The target is a DUF3006 domain-containing protein from Coriobacteriales.

Target sequence: MRGIVDRIEEGYAVVEHDDLTFSDIPLRELSPEIAQGDCIHLVDGRWTIDRNRTESRKRHITEKMRQLFRES

Starting nanobody, numbered sequentially along the chain: QVKLEESGGGSVQAGGSLRLSCAASGHASGLQVMGWFRQVPGKEREGVARIDIADGSTWYADSVRDRFTISQDNAKNTVYLQMNSLKLEDTAIYYCTLVVIRLRTGEVTGIVWGQGTQVTVSS

All structures and binding effects described here are computed, and none has been measured.

## Round 1: G30L/L31F/R50L/L103F

What does G30L/L31F/R50L/L103F do to predicted affinity? It reduces it sharply. In the starting design, our first template, Gly30 and Leu31 of CDR1 sit by the target's Gln36 and Ile61. Arg50 of CDR2 lies against the target's Met65 and Phe69, and Leu103 of CDR3 against its Ile4, Asp6, Gln36 and Gly37. The mutant has no reliable pose, so its contacts cannot tell us which mutation is responsible.

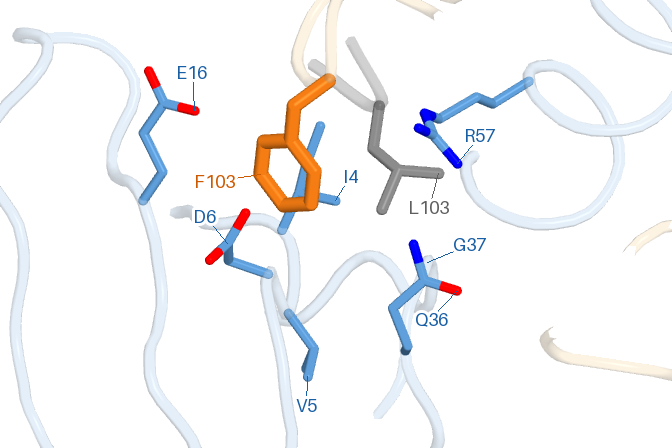
L103F near the target's Ile4, Asp6, Gln36 and Gly37, with the old side chain in gray, the new in orange and target residues in blue. Throughout, dashed lines are the polar contacts of just the one model drawn; the text counts only contacts that most of the models share.

## Round 2: V108L

In which direction does V108L push predicted binding? Neither way. The binder's Val108, in CDR3, only grazes the target's Met65, and leucine does the same. The extra carbon finds nothing more to hold, and the template keeps valine.

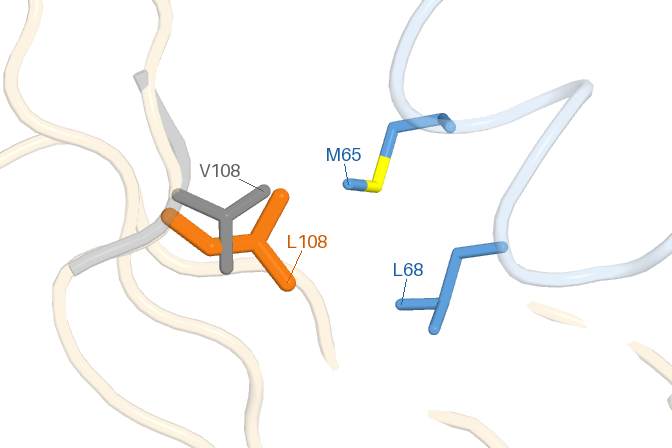
V108L beside the target's Met65 and Leu68.

## Round 3: R50L/A54G/R104I/G106D

Is R50L/A54G/R104I/G106D a favourable change? No, it is predicted to weaken binding. The binder's Leu50 still meets the target's Met65 and Phe69, and position 54 still brushes Gln36. In CDR3, Ile104 trades arginine's salt bridge to the target's Glu16 for broader packing, while Asp106 forms a salt bridge to the target's Arg57. The binder's Val99 and Leu103 both lose some packing. With so much moving together, no one mutation can be blamed, and the set is dropped.

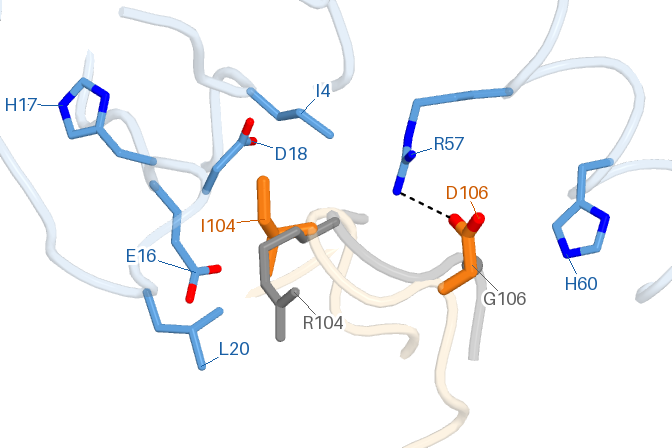
R104I and G106D with the target's Ile4, Glu16, Leu20, Arg57 and His60.

## Round 4: V33I

What does V33I do to computed affinity? It leaves it about the same. The binder's Val33, in CDR1, rests against the target's Met65, and isoleucine reaches no new partner. Either branched hydrophobic side chain seems adequate, and valine stays.

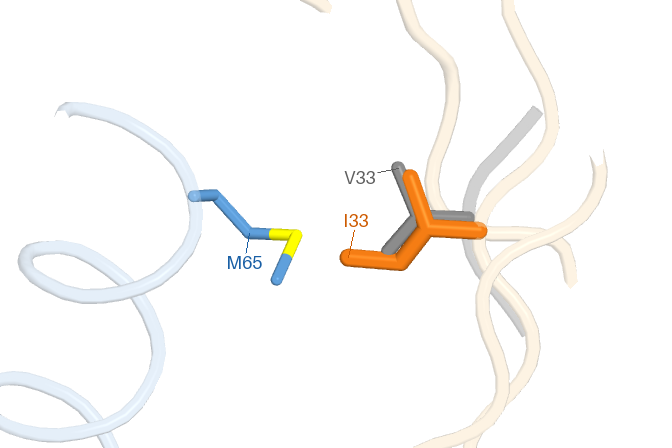
V33I next to the target's Met65.

## Round 5: R50Q

Which way does R50Q move modelled binding? Downward. The binder's Arg50 lies along the target's Met65 and Phe69, a reminder that arginine's long side chain can pack as well as carry charge. Glutamine is shorter and neutral, and either difference might matter, but the mutant's pose is too uncertain to say. The template keeps arginine.

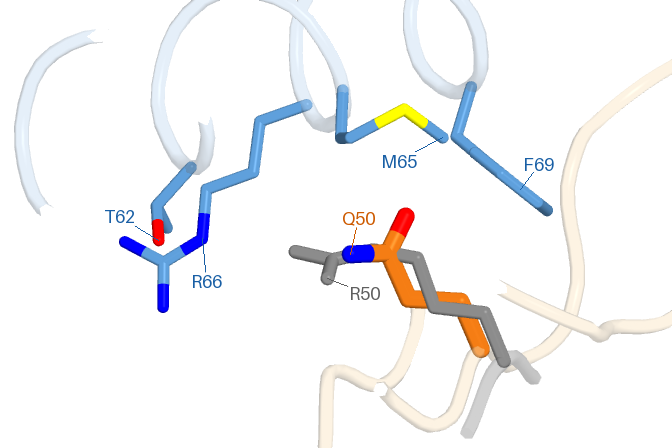
R50Q with the target's Thr62, Met65, Arg66 and Phe69.

## Round 6: L31F/R50S/R104Y/V108T

Is L31F/R50S/R104Y/V108T good for binding? No, the prediction is strongly unfavourable. The set removes the binder's Arg50 from beside the target's Met65 and Phe69, and its Arg104 from a salt bridge with the target's Glu16. It also enlarges position 31 and makes 108 polar. No dependable pose emerges, so although round 5 makes position 50 a suspect, the cause stays open. Nothing is kept.

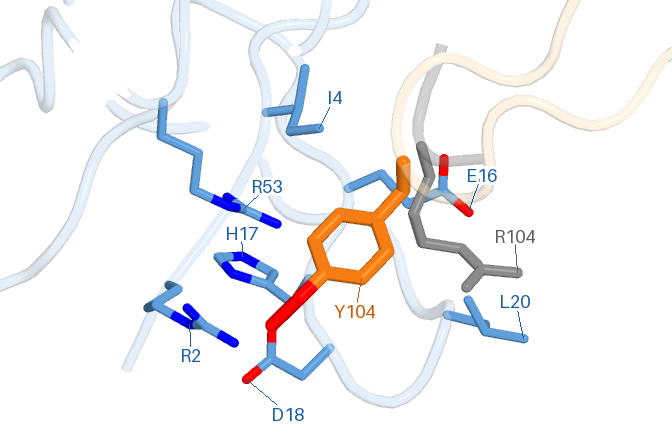
R104Y among the target's Ile4, Glu16, His17, Asp18 and Leu20.

## Round 7: V100A/R102S/R104V/G110A

What happens to predicted affinity with V100A/R102S/R104V/G110A? It falls. All are in CDR3, where positions 100 and 110 have no steady target contact before or after. Arg102 and Arg104 both form salt bridges with the target's Glu16. Ser102 merely brushes the target's Ile61, while Val104 keeps the packing on Glu16 and Leu20 and adds a backbone hydrogen bond to Arg57. Leaving Glu16 without a charged partner is a plausible cost, though the binder's Ile101, Leu103 and Ile111 also lose packing. The template stands.

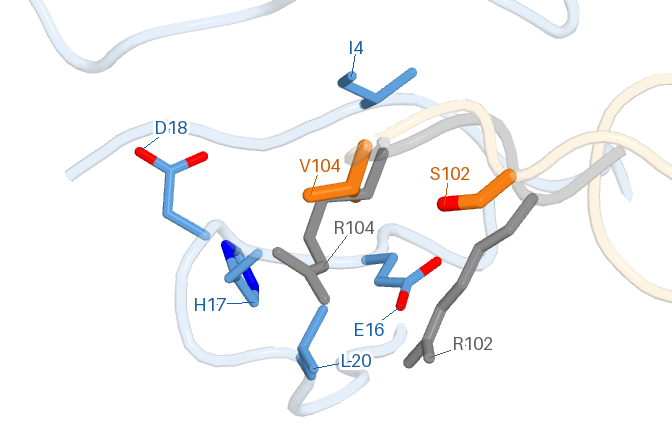
R104V and R102S near the target's Ile4, Glu16 and Leu20.

## Round 8: G106I

In which direction does G106I push predicted binding? Upward. The binder's Gly106 hovers by a target helix with no side chain to offer. Isoleucine settles against that helix's Arg57, His60 and Ile61, and probably helps by covering nonpolar surface that glycine leaves open. The backbone hydrogen bond to the target's Arg57 passes from the binder's Thr105 to Leu103. Although the binder's Phe37 and Ile101 give up some packing, this mutant becomes the template.

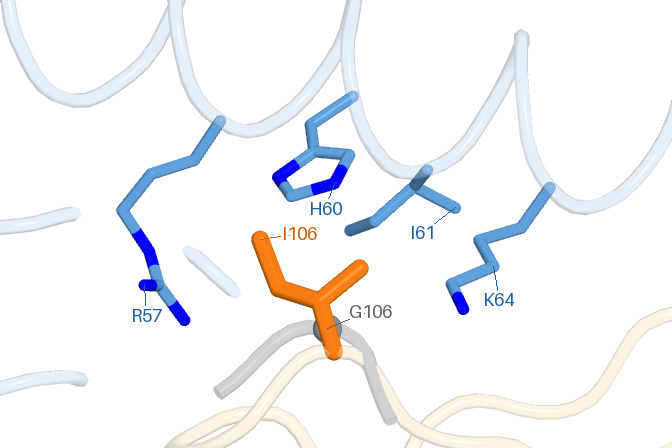
G106I with the target's Arg57, His60, Ile61 and Lys64.

## Round 9: G30D/L31I/V33I/R50I

Does G30D/L31I/V33I/R50I favour binding? No, it brings a large predicted loss. In the new template, the binder's Gly30 makes a backbone hydrogen bond to the target's Gln36, and Arg50 has a salt bridge to the target's Glu71. Asp30 and Ile50 lose these links. Position 31 remains marginal and 33 still meets the target's Met65. Either lost link could contribute, and the set is discarded.

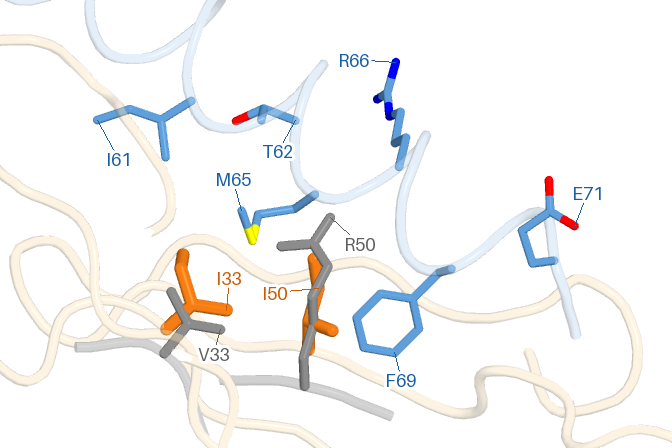
R50I and V33I with the target's Met65, Phe69 and Glu71.

## Round 10: R50I

What does R50I alone do to computed affinity? It cuts it steeply, enough that it could account for round 9. The binder's Ile50 still packs against the target's Met65 and Phe69 but cannot pair with Glu71, and the binder's Ile101 slips off Met65. A new salt bridge from the binder's Asp55 to the target's Lys58 does not compensate. The site appears to want arginine's combination of reach and positive charge, which glutamine, serine and leucine also lack. Arg50 stays.

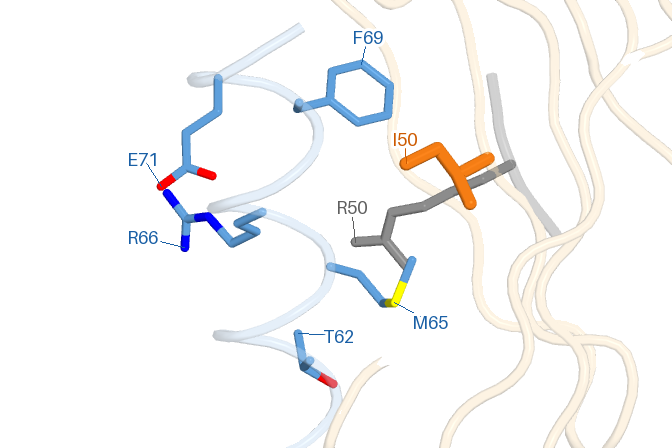
R50I beside the target's Met65, Arg66, Phe69 and Glu71.

## Round 11: A54P/L103F/R104K/I111Y

Which way does A54P/L103F/R104K/I111Y send modelled binding? Far downward. The binder's Pro54 and Tyr111 have only a light touch on the target's Gln36 and Leu68, respectively, where the old residues packed. Phe103 reaches the target's Ile4 and Ile61 but leaves Asp6. Lys104 moves the salt bridge from the target's Glu16 to Asp18 and puts its positive charge near the target's Arg53. Looser packing and charge repulsion may both contribute, and the template is unchanged.

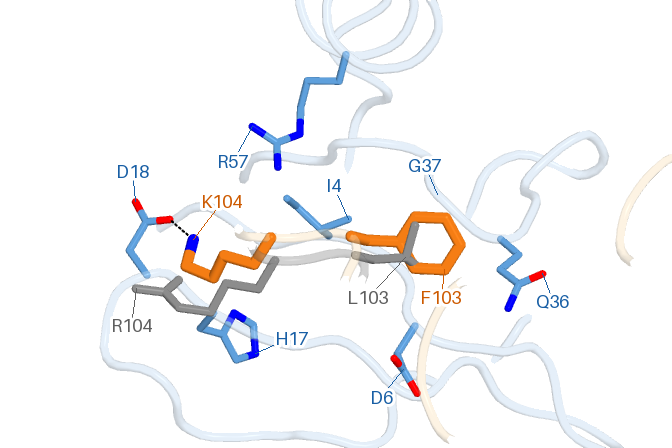
L103F and R104K with the target's Ile4, Asp18, Gln36, Gly37 and Arg57.

## Round 12: R104I

Is R104I a favourable change? Yes, predicted binding improves. The binder's Arg104 gives up its salt bridge to the target's Glu16 and a hydrogen bond to Asp18's backbone. Isoleucine packs across the target's Ile4, Glu16, His17, Asp18 and Leu20, and its backbone bonds to Arg57. Broader packing seems to be worth more than the charge, perhaps because the binder's Arg102 still pairs with Glu16. The same mutation was part of the losing set in round 3, which shows how a combination can hide a useful change. Ile104 joins the template.

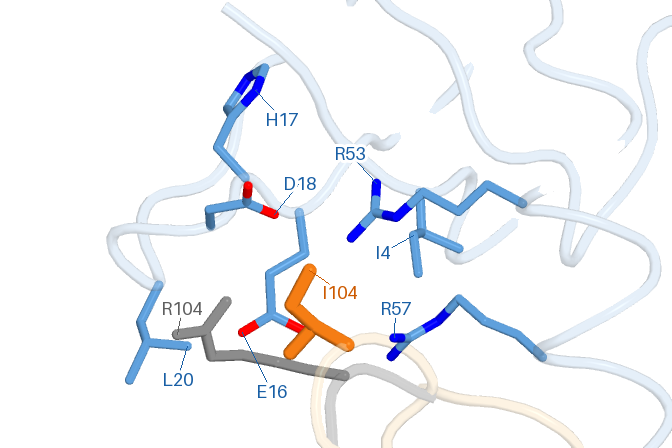
R104I among the target's Ile4, Glu16, His17, Asp18, Leu20 and Arg57.

## Round 13: V100A

What does V100A do to predicted affinity? Very little. Neither valine nor alanine at this CDR3 position makes steady contact with the target, so trimming the side chain removes nothing from the interface. The template keeps valine.

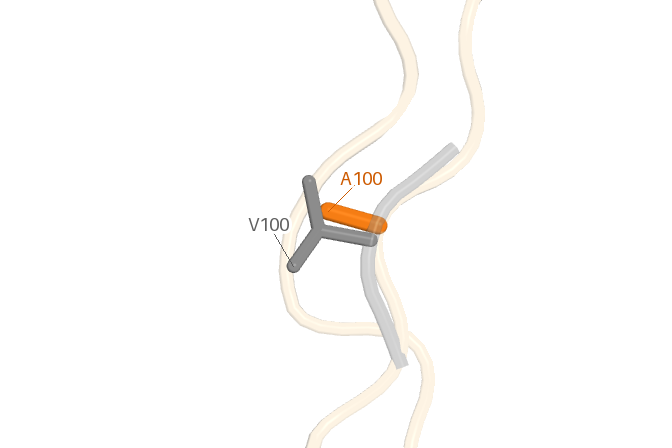
V100A, with no target residue close enough to draw.

## Round 14: V99I

In which direction does V99I push computed binding? It stays about where it was. The binder's Val99, in CDR3, sits against the target's Met65 and Leu68, and isoleucine extends to Phe69 as well. An added contact need not bring a detectable gain, and the mutation is not adopted.

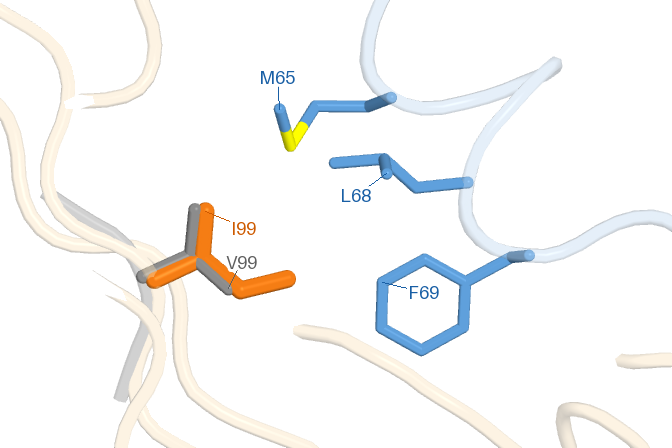
V99I with the target's Met65, Leu68 and Phe69.

## Round 15: L103K

Is L103K good for binding? No, the predicted penalty is large. The binder's Lys103 forms a salt bridge with the target's Asp6, but abandons leucine's packing on Ile4, Gln36 and Gly37. The binder also loses Gly30's hydrogen bond to Gln36 and Arg102's salt bridge to Glu16. The new charge pair apparently cannot repay the lost hydrophobic fit and the disturbance around it. Leucine stays.

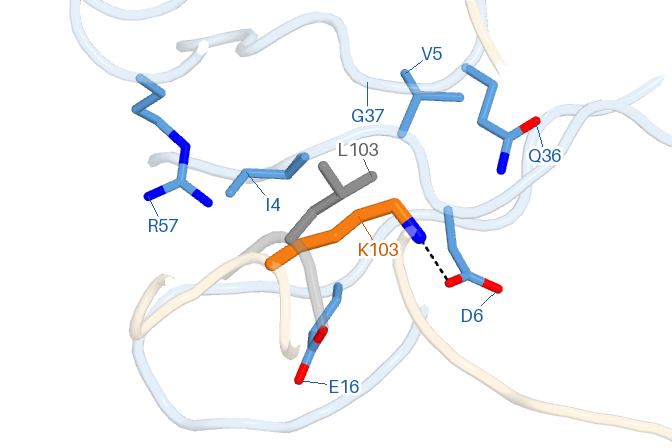
L103K near the target's Ile4, Asp6, Glu16, Gln36 and Gly37.

## Round 16: G110A

What does G110A do to modelled affinity? It leaves it essentially alone. The binder's position 110 has no steady target contact as glycine or alanine. A backbone hydrogen bond appears elsewhere, between the binder's Gly47 and the target's Phe69, without evident benefit. The template keeps glycine.

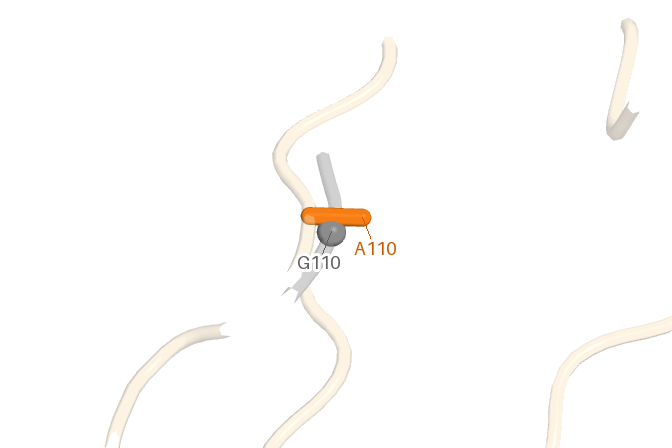
G110A, with no target residue within drawing range.

## Round 17: D52G/A54V/V99I/V100A

Which way does D52G/A54V/V99I/V100A move predicted binding? Upward. The binder's positions 52 and 100 have no steady target contact either way, Val54 meets the target's Gln36 as alanine did, and Ile99 swaps the target's Met65 for Phe69 while holding Leu68. These contacts do not explain the gain. V99I and V100A were each neutral alone, which points to the CDR2 mutations or a joint effect, but neither is isolated. The whole set enters the template.

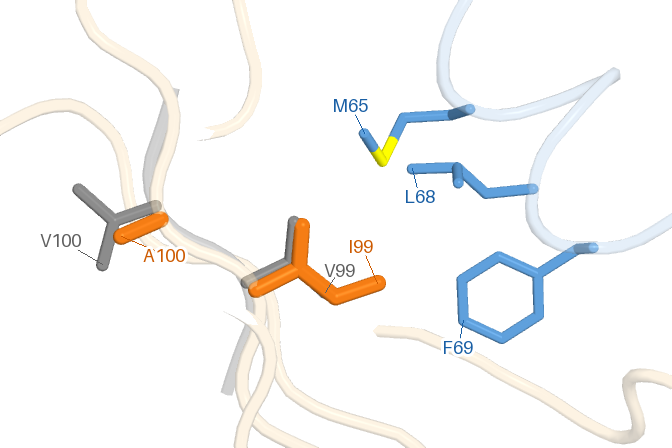
V99I and V100A with the target's Met65, Leu68 and Phe69.

## Round 18: G30L/R50L/T97A/T105N

Is G30L/R50L/T97A/T105N a favourable change? No, computed binding is much weaker. The binder's Leu30 loses the hydrogen bond to the target's Gln36, and Leu50 loses the salt bridge to Glu71. Ala97 drops a faint contact with the target's Phe69, while Asn105 skims Arg57 as threonine did. The binder's Phe37 and Ile99 also come away from Phe69. The result fits the earlier losses at position 50, though the other mutations may share the blame. None is kept.

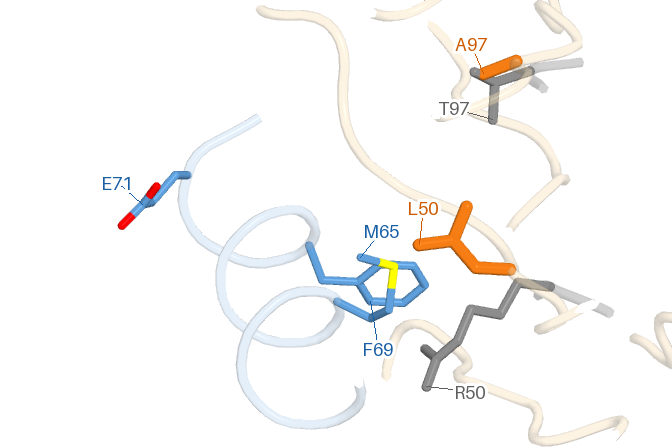
R50L and T97A with the target's Met65, Phe69 and Glu71.

## Round 19: I99L/L103F/I104V/I106L

What does I99L/L103F/I104V/I106L do to predicted affinity? It lowers it greatly, although every swap stays hydrophobic. The binder's Leu99 adds the target's Met65, Phe103 adds Asp6 and Ile61, and Leu106 adds a backbone hydrogen bond to Lys64. Only Val104 loses partners, the target's His17 and Asp18. The contacts offer no clear explanation for so large a drop. Side-chain shape may matter, and Phe103 also appeared in the losing sets of rounds 1 and 11, but it is never tested alone. The template stands.

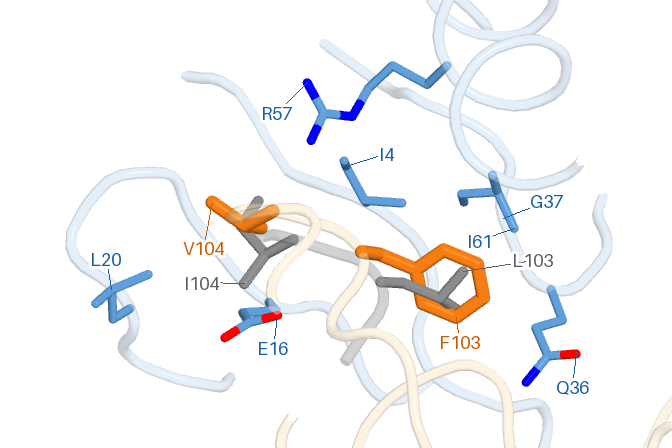
L103F and I104V with the target's Ile4, Glu16, Leu20, Gln36, Gly37 and Ile61.

## What the target wants

The best design is the template from round 17, carrying D52G/A54V/V99I/V100A/R104I/G106I. It is predicted to bind far better than the start, with a confidently modelled interface.

Final sequence: QVKLEESGGGSVQAGGSLRLSCAASGHASGLQVMGWFRQVPGKEREGVARIGIVDGSTWYADSVRDRFTISQDNAKNTVYLQMNSLKLEDTAIYYCTLIAIRLITIEVTGIVWGQGTQVTVSS

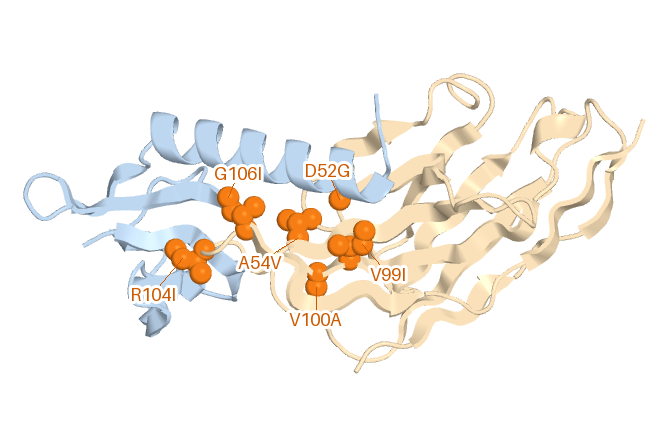
The final complex, with the target in pale blue, the binder in pale orange and side chains that differ from the start as orange spheres.

The predictions favour aliphatic side chains in the middle of CDR3: Leu103 against the target's Ile4, Gln36 and Gly37, Ile104 across the patch from Glu16 to Leu20, and Ile106 on the helix at Arg57, His60 and Ile61. Beside them, the binder's Arg102 supplies the positive partner for Glu16.

Further along, the target's Met65, Leu68 and Phe69 take hydrophobic cover from the binder's Val33, Phe37, Trp59, Ile99 and Ile101. Here the predictions favour keeping Arg50, which both packs and pairs with the target's Glu71, and every design that replaces it fares worse. The binder's Glu44 adds a salt bridge to the target's Arg70. Gly30, with its backbone bond to the target's Gln36, also looks worth keeping, though it is only changed in combinations.

Small changes at binder positions 33, 99, 100, 108 and 110 make little predicted difference alone. The things to avoid are removing Arg50, trading Leu103's packing for a charge, and assuming that similar hydrophobic residues in CDR3 can be swapped together freely.